# Mutations in a nanobody against a fungal methyltransferase domain protein

The target is a methyltransferase type 12 domain-containing protein from the fungal family Arthrodermataceae. The site spans two helical segments and neighboring loops, combining exposed leucines with accessible backbone groups. The binder is a 118-residue nanobody.

Target sequence: MSNVAATNEAHFNASASTYESRFAEALRIIGNEVGERSGWICPRWADMTGNAKSFRMLDYACGAGSMTRALLSHVSEVIGIDISQNMVEEYNKNITALGLPADKMFAKKGNLLSEKPSEEFSEPEYFNFDLVIIGFALHHFESPAFAMKRLVERLAPGGILVVLDFTEHTLKVEEGVTASGFGPGLRRQFEDAGVGDEFDYVIPDRGVMHGKPPKELRYFLARGERPKSTTLQS

Starting binder: QVQLQESGGGLVQPGGSLRLSCAASGFDFDEVVSSWVRQAPGEGREWVSSIIGRSTRPYYADSVKGRFTIARDNVKNTLYLLMDSLKSDDTAVYYCARYDLFTFEQSWGQGTQVTVSS

Modelled complex:
């Protein structure tokens, strides 16, 4: 018989309006921080004027699209990918709720980390992104290192990987790195995945209230670049 | 308090031009989608054009691409729609709308009538 306790816990959690308000507030705070740091994330955006050049973003494990919306003003196209059909539907509903057309900004159900992703994700439109972002999801994967490598395969040369996660989760999964060595551990992960160029990270001064019961959690933003070309003689 | 007020509508002959204005207050353009949406008599609302956040990157419906231009003046807190080569099919009430990028809260102006008639 179904697990009534798990079902009841889900129902009780979903009915907590204060919980939804605090979760939405956390996403707003994080989104504002990401948006304010857009020049640090991608310096090229500062040179964009008028009808800017193509800039394609992949939002992996996109959920309802909070990271997409934080950077939406800087990109010409976004593809979100999430393993949850419910999240994909929410993402697409939210794009529609913003009054935006779905042909350039949408999500698809998928798993790029499986041994054999759906044949659709072998199509050219799922490669050569200028930016791949993954927010608050890497700690859920069995191998964050493998996940990062698979995501880097989706970047164009010179493309940017952006990772957000809570500092508590990253420190737990990173073996051998002390608190004082937090940045070197992240750098090594980016380097090992092939996106160590121009690596940098920041831990915003303002944390967010998250969890049950709510507590203030600190989080990081990290960015790094894939090498531009292997044909260079330099 | 969020406020949106459209102006600049009127009667115009086919092939003519109009500039719509939307005076805005009570929110930061950087945190919203700013849009023009129109509604012809007896029909549903039709998205026309948007600017997202602080970007100048415009988005247009296929039906108006090449004829309409969306612009924004952050000093005056005003959103514009420059309409050229107007057709009878463009006859509608034009609304200025903003959508909060994080809460999805919507705010709408009262609309301004555009009539394209020979």
């Amino acid at each position: 018989m179904s697990n009534v306790a798990a079902t009841n816990e889900a129902h009780f959690n979903a009915s907590a309006s204060t919980y939804e308000s605090r979760f939405a507030e956390a996403l707003r705070i994080i989104g504002n921080e990401v948006g304010e740091r857009s020049g640090w994330i991608c310096p090229r955006w500062a040179d964009m004027t008028g009808n800017a050049k193509s800039f394609r973003m992949l939002d992996y494990a996109c959920g309802a699209g909070s990271m997409t919306r934080a950077l939406l003003s800087h990109v010409s196209e976004v593809i979100g990918i999430d393993i949850s059909q419910n999240m994909v539907e929410e993402y697409n509903k939210n794009i529609t709720a913003l009054g935006l057309p779905a042909d350039k900004m949408f999500a698809k159900k998928g798993n790029l980390l499986s041994e054999k992703p759906s044949e659709e994700f072998s199509e050219p439109e799922y490669f050569n992104f200028d930016l791949v972002i993954i927010g608050f999801a890497l700690h859920h994967f069995e191998s964050p290192a493998f996940a990062m490598k698979r995501l880097v395969e989706r970047l164009a040369p010179g493309g940017i990987l952006v990772v957000l996660d809570f500092t508590e989760h990253t420190l737990k999964v990173e073996e051998g790195v002390t608190a004082s060595g937090f940045g070197p551990g992240l750098r090594r992960q980016f380097e090992d995945a092939g996106v160590g160029d121009e690596f940098d990270y920041v831990i915003p001064d303002r944390g967010v209230m998250h969890g049950k019961p709510p507590k203030e959690l600190r989080y990081f933003l990290a960015r790094g670049e894939r090498p531009k070309s292997t044909t260079l003689q330099s | 308090q969020v406020q949106l007020q459209e102006s600049g509508g009127g009667l115009v002959q086919p092939g003519g031009s109009l500039r719509l204005s939307c005076a805005a207050s009570g929110f930061d353009f950087d945190e919203v989608v700013s849009s023009w949406v129109r509604q012809a008599p007896g029909e549903g609302r039709e998205w026309v054009s948007s600017i997202i956040g602080r970007s100048t990157r415009p988005y247009y419906a296929d039906s108006v691409k090449g004829r309409f231009t969306i612009a924004r003046d952050n000093v005056k807190n005003t959103l514009y729609l420059l309409m050229d080569s107007l057709k009878s099919d463009d006859t509608a009430v034009y609304y200025c709308a903003r959508y909060d990028l994080f809460t999805f809260e919507q705010s709408w102006g009262q609309g301004t009538q555009v009539t394209v008639s020979s």

Numbering is sequential along each chain, not an antibody scheme. Each design mutates the incumbent, the best binder so far, and is compared with it. All structures and binding effects are computed estimates, untested by experiment.

## S55R/F102L/F104L

In CDR2, S55 touches target S73 and hydrogen-bonds to its backbone. In CDR3, F102 contacts target R28, while F104 rests against target R69, N94, A97 and L98. On this prediction, the mutations would make binding much weaker. No reliable pose emerges, and the three effects cannot be separated.

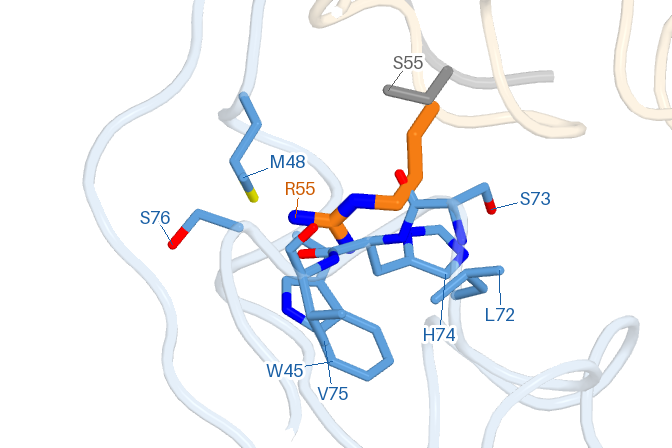
S55R is overlaid on the incumbent's pose near target S73 and H74, with the old side chain gray, the new one orange and target residues blue. Throughout, dashed lines are the polar contacts of just the one model drawn; a bond that most other predictions lack is treated as absent in the text.

## R54P/L101P/F104L

R54 in CDR2 has no stable contact. L101 in CDR3 touches target L98 and forms a backbone hydrogen bond to target R69, both also contacted by binder F104. With these mutations in the binder, predicted affinity falls sharply. The pose is uncertain, perhaps because two prolines together overconstrain the loops.

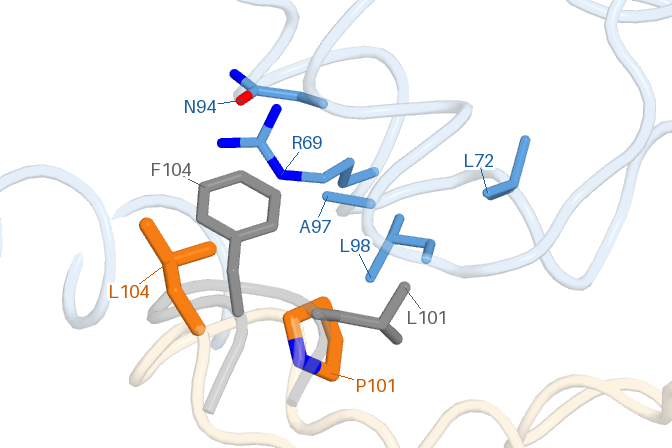
L101P/F104L is overlaid on the incumbent's pose near target R69, N94 and L98.

## T56N/Y99T

T56 in CDR2 hydrogen-bonds to the backbone of target G50, and Y99 in CDR3 lies against target L98 and G99. Carrying T56N/Y99T, the binder is predicted to be severely impaired. It cannot be placed reliably, and either mutation could be responsible.

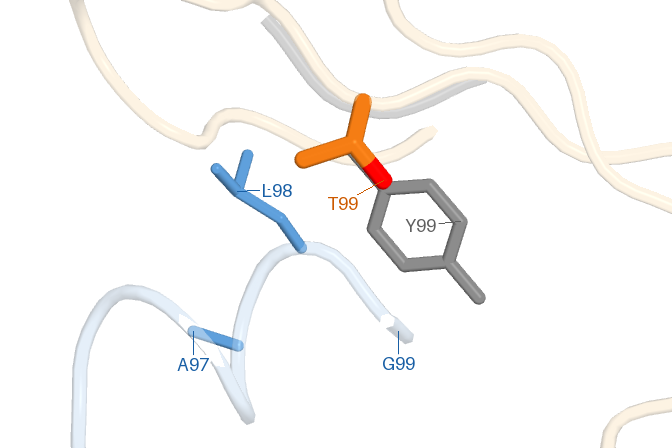
Y99T is overlaid on the incumbent's pose beside target A97, L98 and G99.

## R57N

R57 in CDR2 contacts target A52, V75 and S76 and hydrogen-bonds to the backbone of target K53. In the modeled complex, R57N is a strongly affinity-reducing change. No dependable pose remains, suggesting that asparagine is too short to bridge these two target loops.

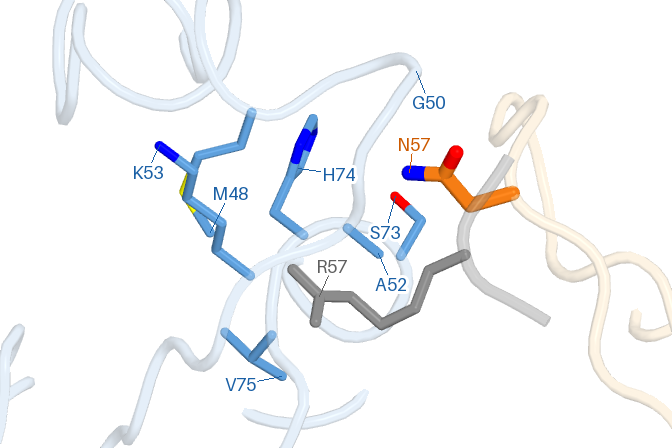
R57N is shown with target A52, K53 and V75.

## Y99V/F102Y/F104S

These three CDR3 aromatics collectively touch target R28, R69 and the region around target L98. Modeling indicates that the mutations greatly weaken the interface. The pose is unresolved, so reduced hydrophobic cover of target L98 is only a possible cause.

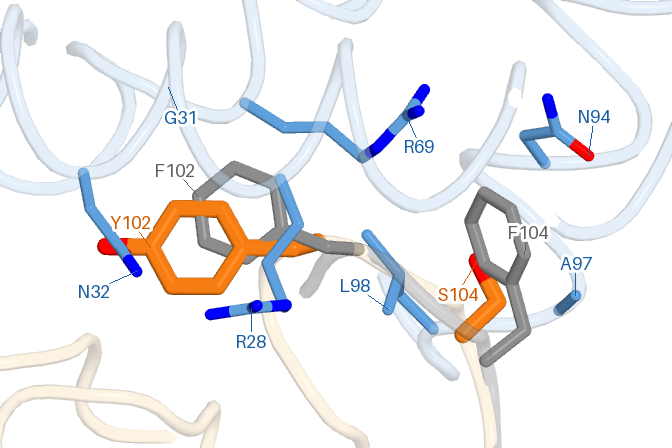
F102Y/F104S is overlaid on the incumbent's pose near target R28, R69 and L98.

## R54P/R57Y/Y99A

In the starting binder, still the incumbent, R54 lacks a steady partner, R57 bridges two target loops, and Y99 touches target L98 and G99. The prediction is that these mutations would strengthen binding, and the design becomes the incumbent.

The pose shifts. P54 meets target S73, Y57 lies against target H74, V75 and S76, and A99 still touches target L98. Binder S50 and Y59 gain hydrogen bonds to the backbones of target G99 and S76, respectively, and Y59 also reaches target P101. A smaller residue at binder position 99 may let CDR2 settle differently, although no mutation is isolated.

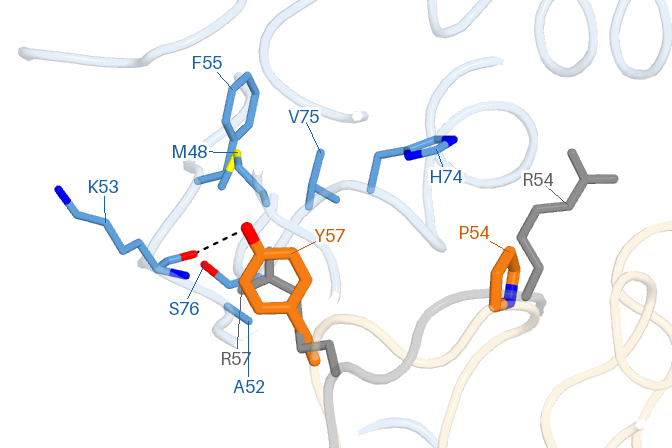
R54P/R57Y is shown near target H74, V75 and S76, with the old binder overlaid on the new pose.

## A99I

Binder A99 touches target L98. When isoleucine replaces it, computed affinity drops steeply. I99 keeps that contact, but binder Q106 loses its hydrogen bond to the backbone of target A97. A β-branched side chain may displace CDR3, which would also fit the earlier designs containing threonine or valine here.

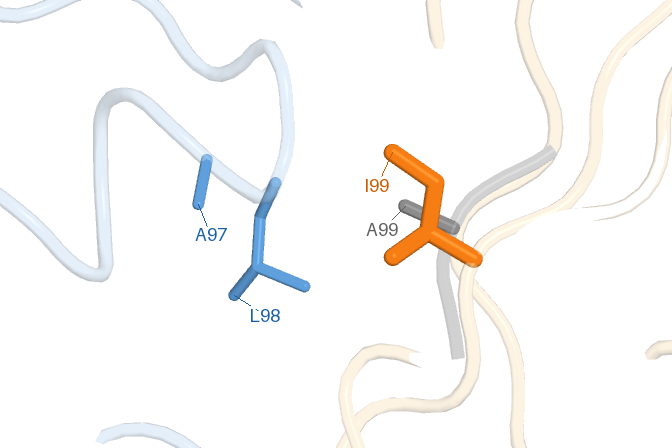
A99I is shown beside target A97 and L98.

## S50H

S50 in CDR2 hydrogen-bonds to the backbone of target G99. With S50H, predicted binding is far poorer than the incumbent's. No trustworthy pose results, plausibly because the ring cannot fit where the small hydroxyl sits.

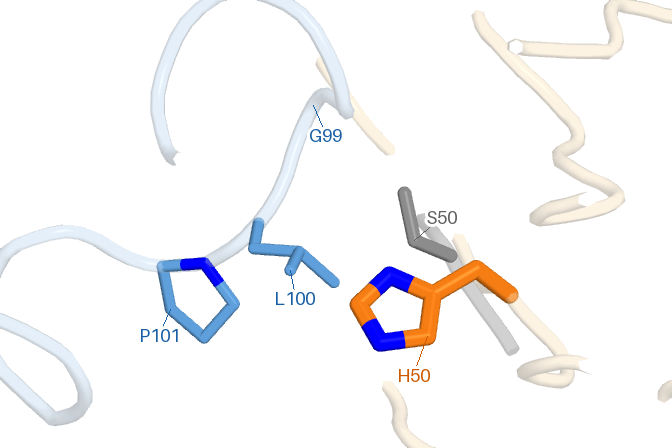
S50H is shown with target G99, L100 and P101.

## L101E/F104T

Binder L101 engages target R69 and L98, while F104 contacts both, along with target A16, N94 and A97. L101E/F104T is modeled as a large affinity-reducing change. The binder has no clear placement, and charged or polar groups probably suit the surface of target L98 poorly.

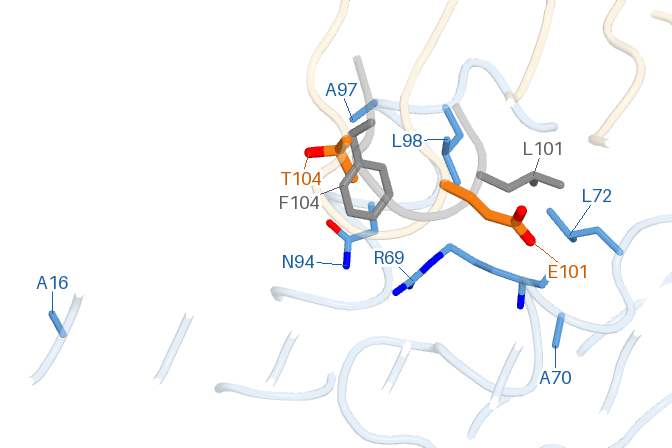
L101E/F104T is shown with target R69, N94 and L98.

## S50Q

Binder S50 reaches the backbone of target G99 with a short side chain. According to the model, S50Q weakens the interface substantially. Glutamine preserves the hydrogen bond, but framework W47 loses its own bond to target G99 and its contact with target P101, and binder Y59 leaves target K104. The extra length appears to disturb neighboring contacts.

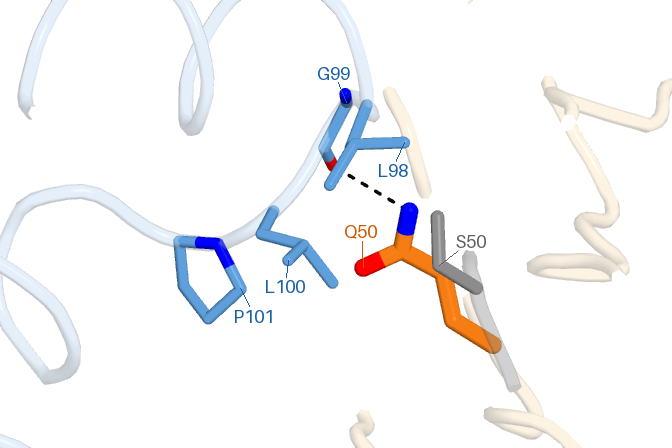
S50Q is shown beside target G99, L100 and P101.

## P54G

P54 in CDR2 rests on target S73. On this prediction, P54G would make binding stronger, and it is carried forward. G54 only grazes target S73, so contacts do not explain the gain. Glycine may relieve backbone strain in the loop.

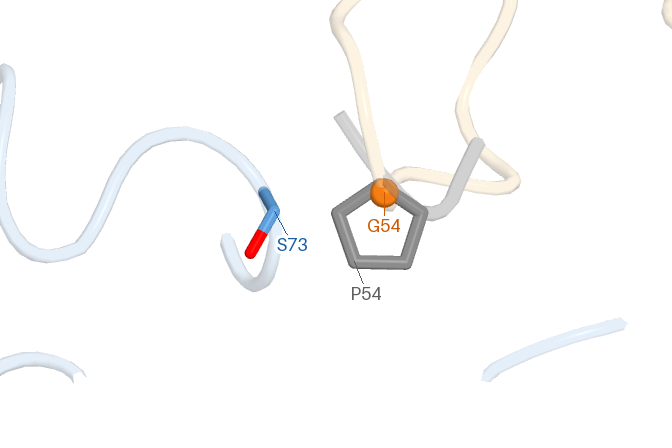
P54G is shown beside target S73.

## I52L/S55R/F104L

I52 in CDR2 contacts target L72 and L100, S55 touches target S73, and F104 meets target R69, N94 and L98. With these mutations introduced, expected affinity falls. The pose shifts, with L52 and L104 retaining those partners and R55 moving to target H74. Binder E31 gains a salt bridge to target R28, so the contacts give no clear reason for the decline.

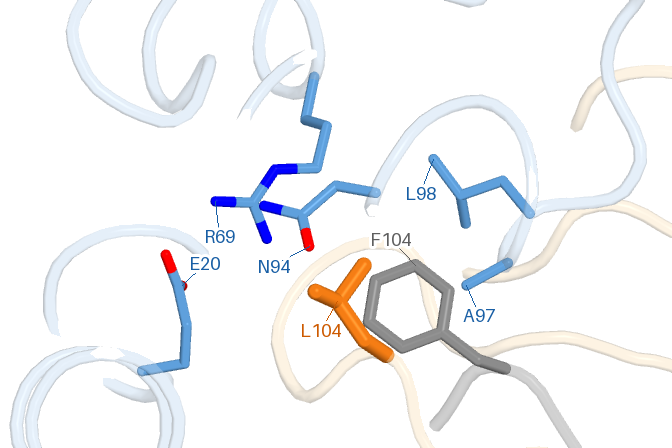
F104L is shown with target R69, N94 and L98.

## S50R/Y59W

S50 bonds to the backbone of target G99. Y59, also in CDR2, bonds to the backbone of target S76 and contacts target S76, L100, P101 and K104. Carrying S50R/Y59W, the binder is greatly impaired in modeled binding. R50 keeps its hydrogen bond, but W59 merely brushes target P101, and binder W47 loses its hold on target G99 and P101. Crowding is a likely cause.

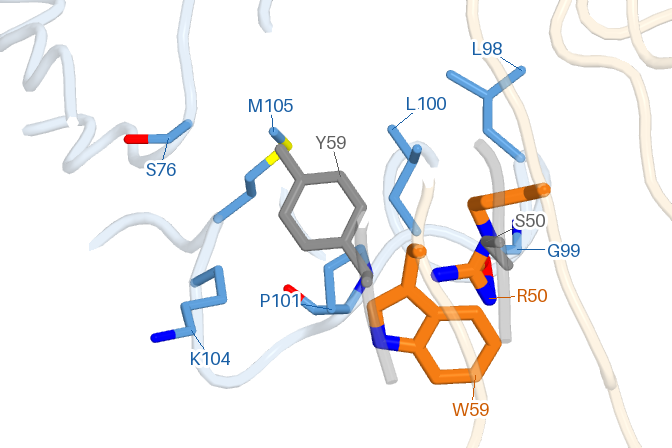
S50R/Y59W is shown with target S76, G99, P101 and K104.

## V33I/L101D

V33 in CDR1 contacts target L98 and L100, and binder L101 also touches target L98. This pair is computed to be strongly affinity-reducing. No convincing pose is found. A carboxylate near the leucines may be costly, though the added bulk of I33 could contribute.

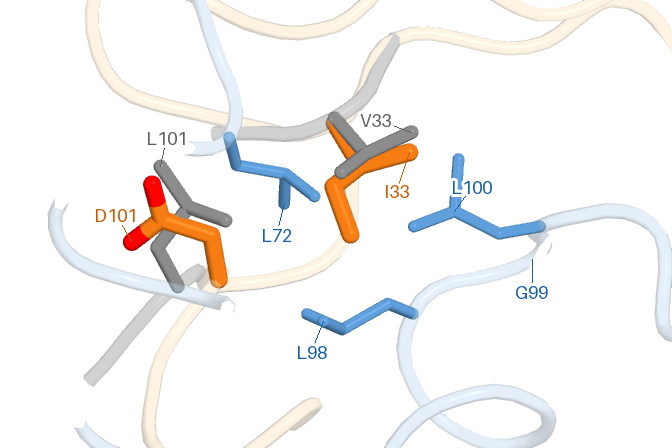
V33I/L101D is overlaid on the incumbent's pose near target L72, L98 and L100.

## G53L/S55N/L101Y

In CDR2, G53 skims target S73 and S55 rests on it, while binder L101 contacts target L98. The model indicates that these mutations weaken the interface. Y101 touches target R69, L72 and L98 and makes a backbone hydrogen bond to that arginine, but binder L53 and N55 have no steady partners. Losses in CDR2 may outweigh the added CDR3 contacts.

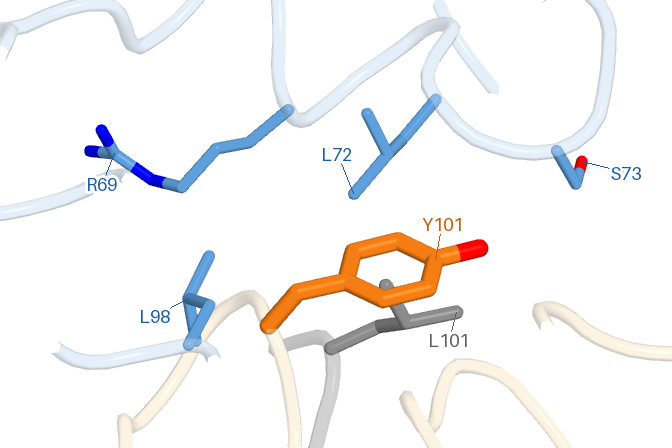
L101Y is shown near target R69, L72 and L98, with the old binder overlaid on the new pose.

## L101P/F104L

Binder L101 touches target L98, and F104 contacts target R69, N94 and L98. As modeled, L101P/F104L would make binding stronger, and the design becomes the incumbent. Binder P101 forms a backbone hydrogen bond to target R69, while L104 stays against target N94 and L98. Proline may hold its carbonyl in a favorable orientation.

The same pair fares far worse alongside R54P in the starting binder, so its value probably depends on the surrounding residues and pose.

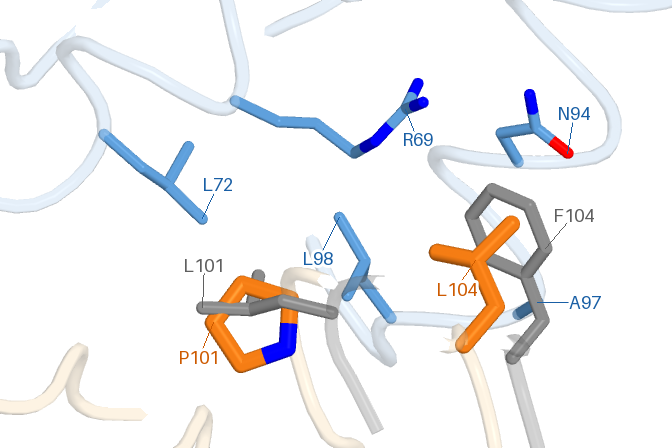
L101P/F104L is shown with target R69, N94 and L98.

## Y57G

Binder Y57 now lies against target A52, K53 and S76. When glycine takes its place, predicted affinity falls sharply. G57 scarcely reaches target A52, and binder W47 and Y59 lose contact with target P101 and L100, respectively. New hydrogen bonds from binder S55 and T56 do not compensate. Together with R57N, this suggests that the position needs a large side chain.

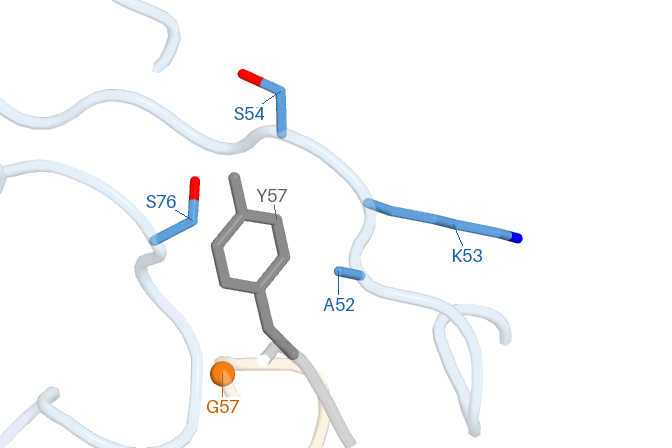
Y57G is shown with target A52, K53 and S76.

## The final design and the target's preferences

The best design carries R54G/R57Y/Y99A/L101P/F104L. It is predicted to bind far better than the starting nanobody, and its interface is modeled with confidence.

Final binder: QVQLQESGGGLVQPGGSLRLSCAASGFDFDEVVSSWVRQAPGEGREWVSSIIGGSTYPYYADSVKGRFTIARDNVKNTLYLLMDSLKSDDTAVYYCARADPFTLEQSWGQGTQVTVSS

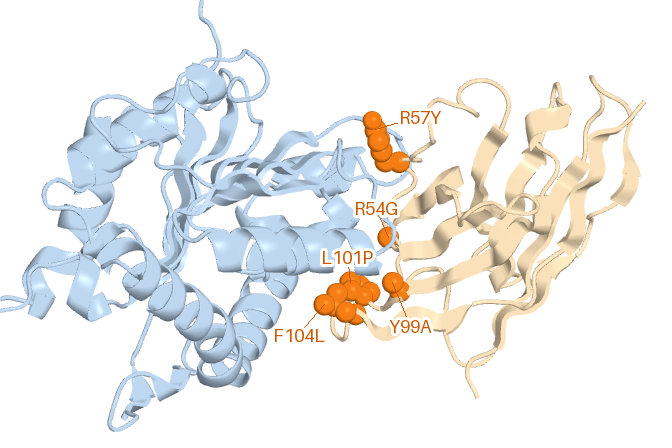
The final complex shows the target in pale blue and the binder in pale orange, with side chains that differ from the start as orange spheres.

The predictions favor compact nonpolar side chains over target L72, L98 and L100, supplied by binder V33, I52, A99 and L104. Around this patch, binder W47, S50, Y59 and Q106 hydrogen-bond to the target backbone, and the backbone of binder P101 engages target R69. They also favor a large residue such as tyrosine at binder position 57 to span the target loops, glycine at 54, and small residues at 50 and 99. Proline at 101 and leucine at 104 are supported only as a pair, in this background.

The predictions argue most directly against enlarging binder S50, shortening residue 57 or placing isoleucine at 99. Combined mutations also caution against acidic residues at 101, small polar residues at 104, tryptophan at 59 and replacing S55.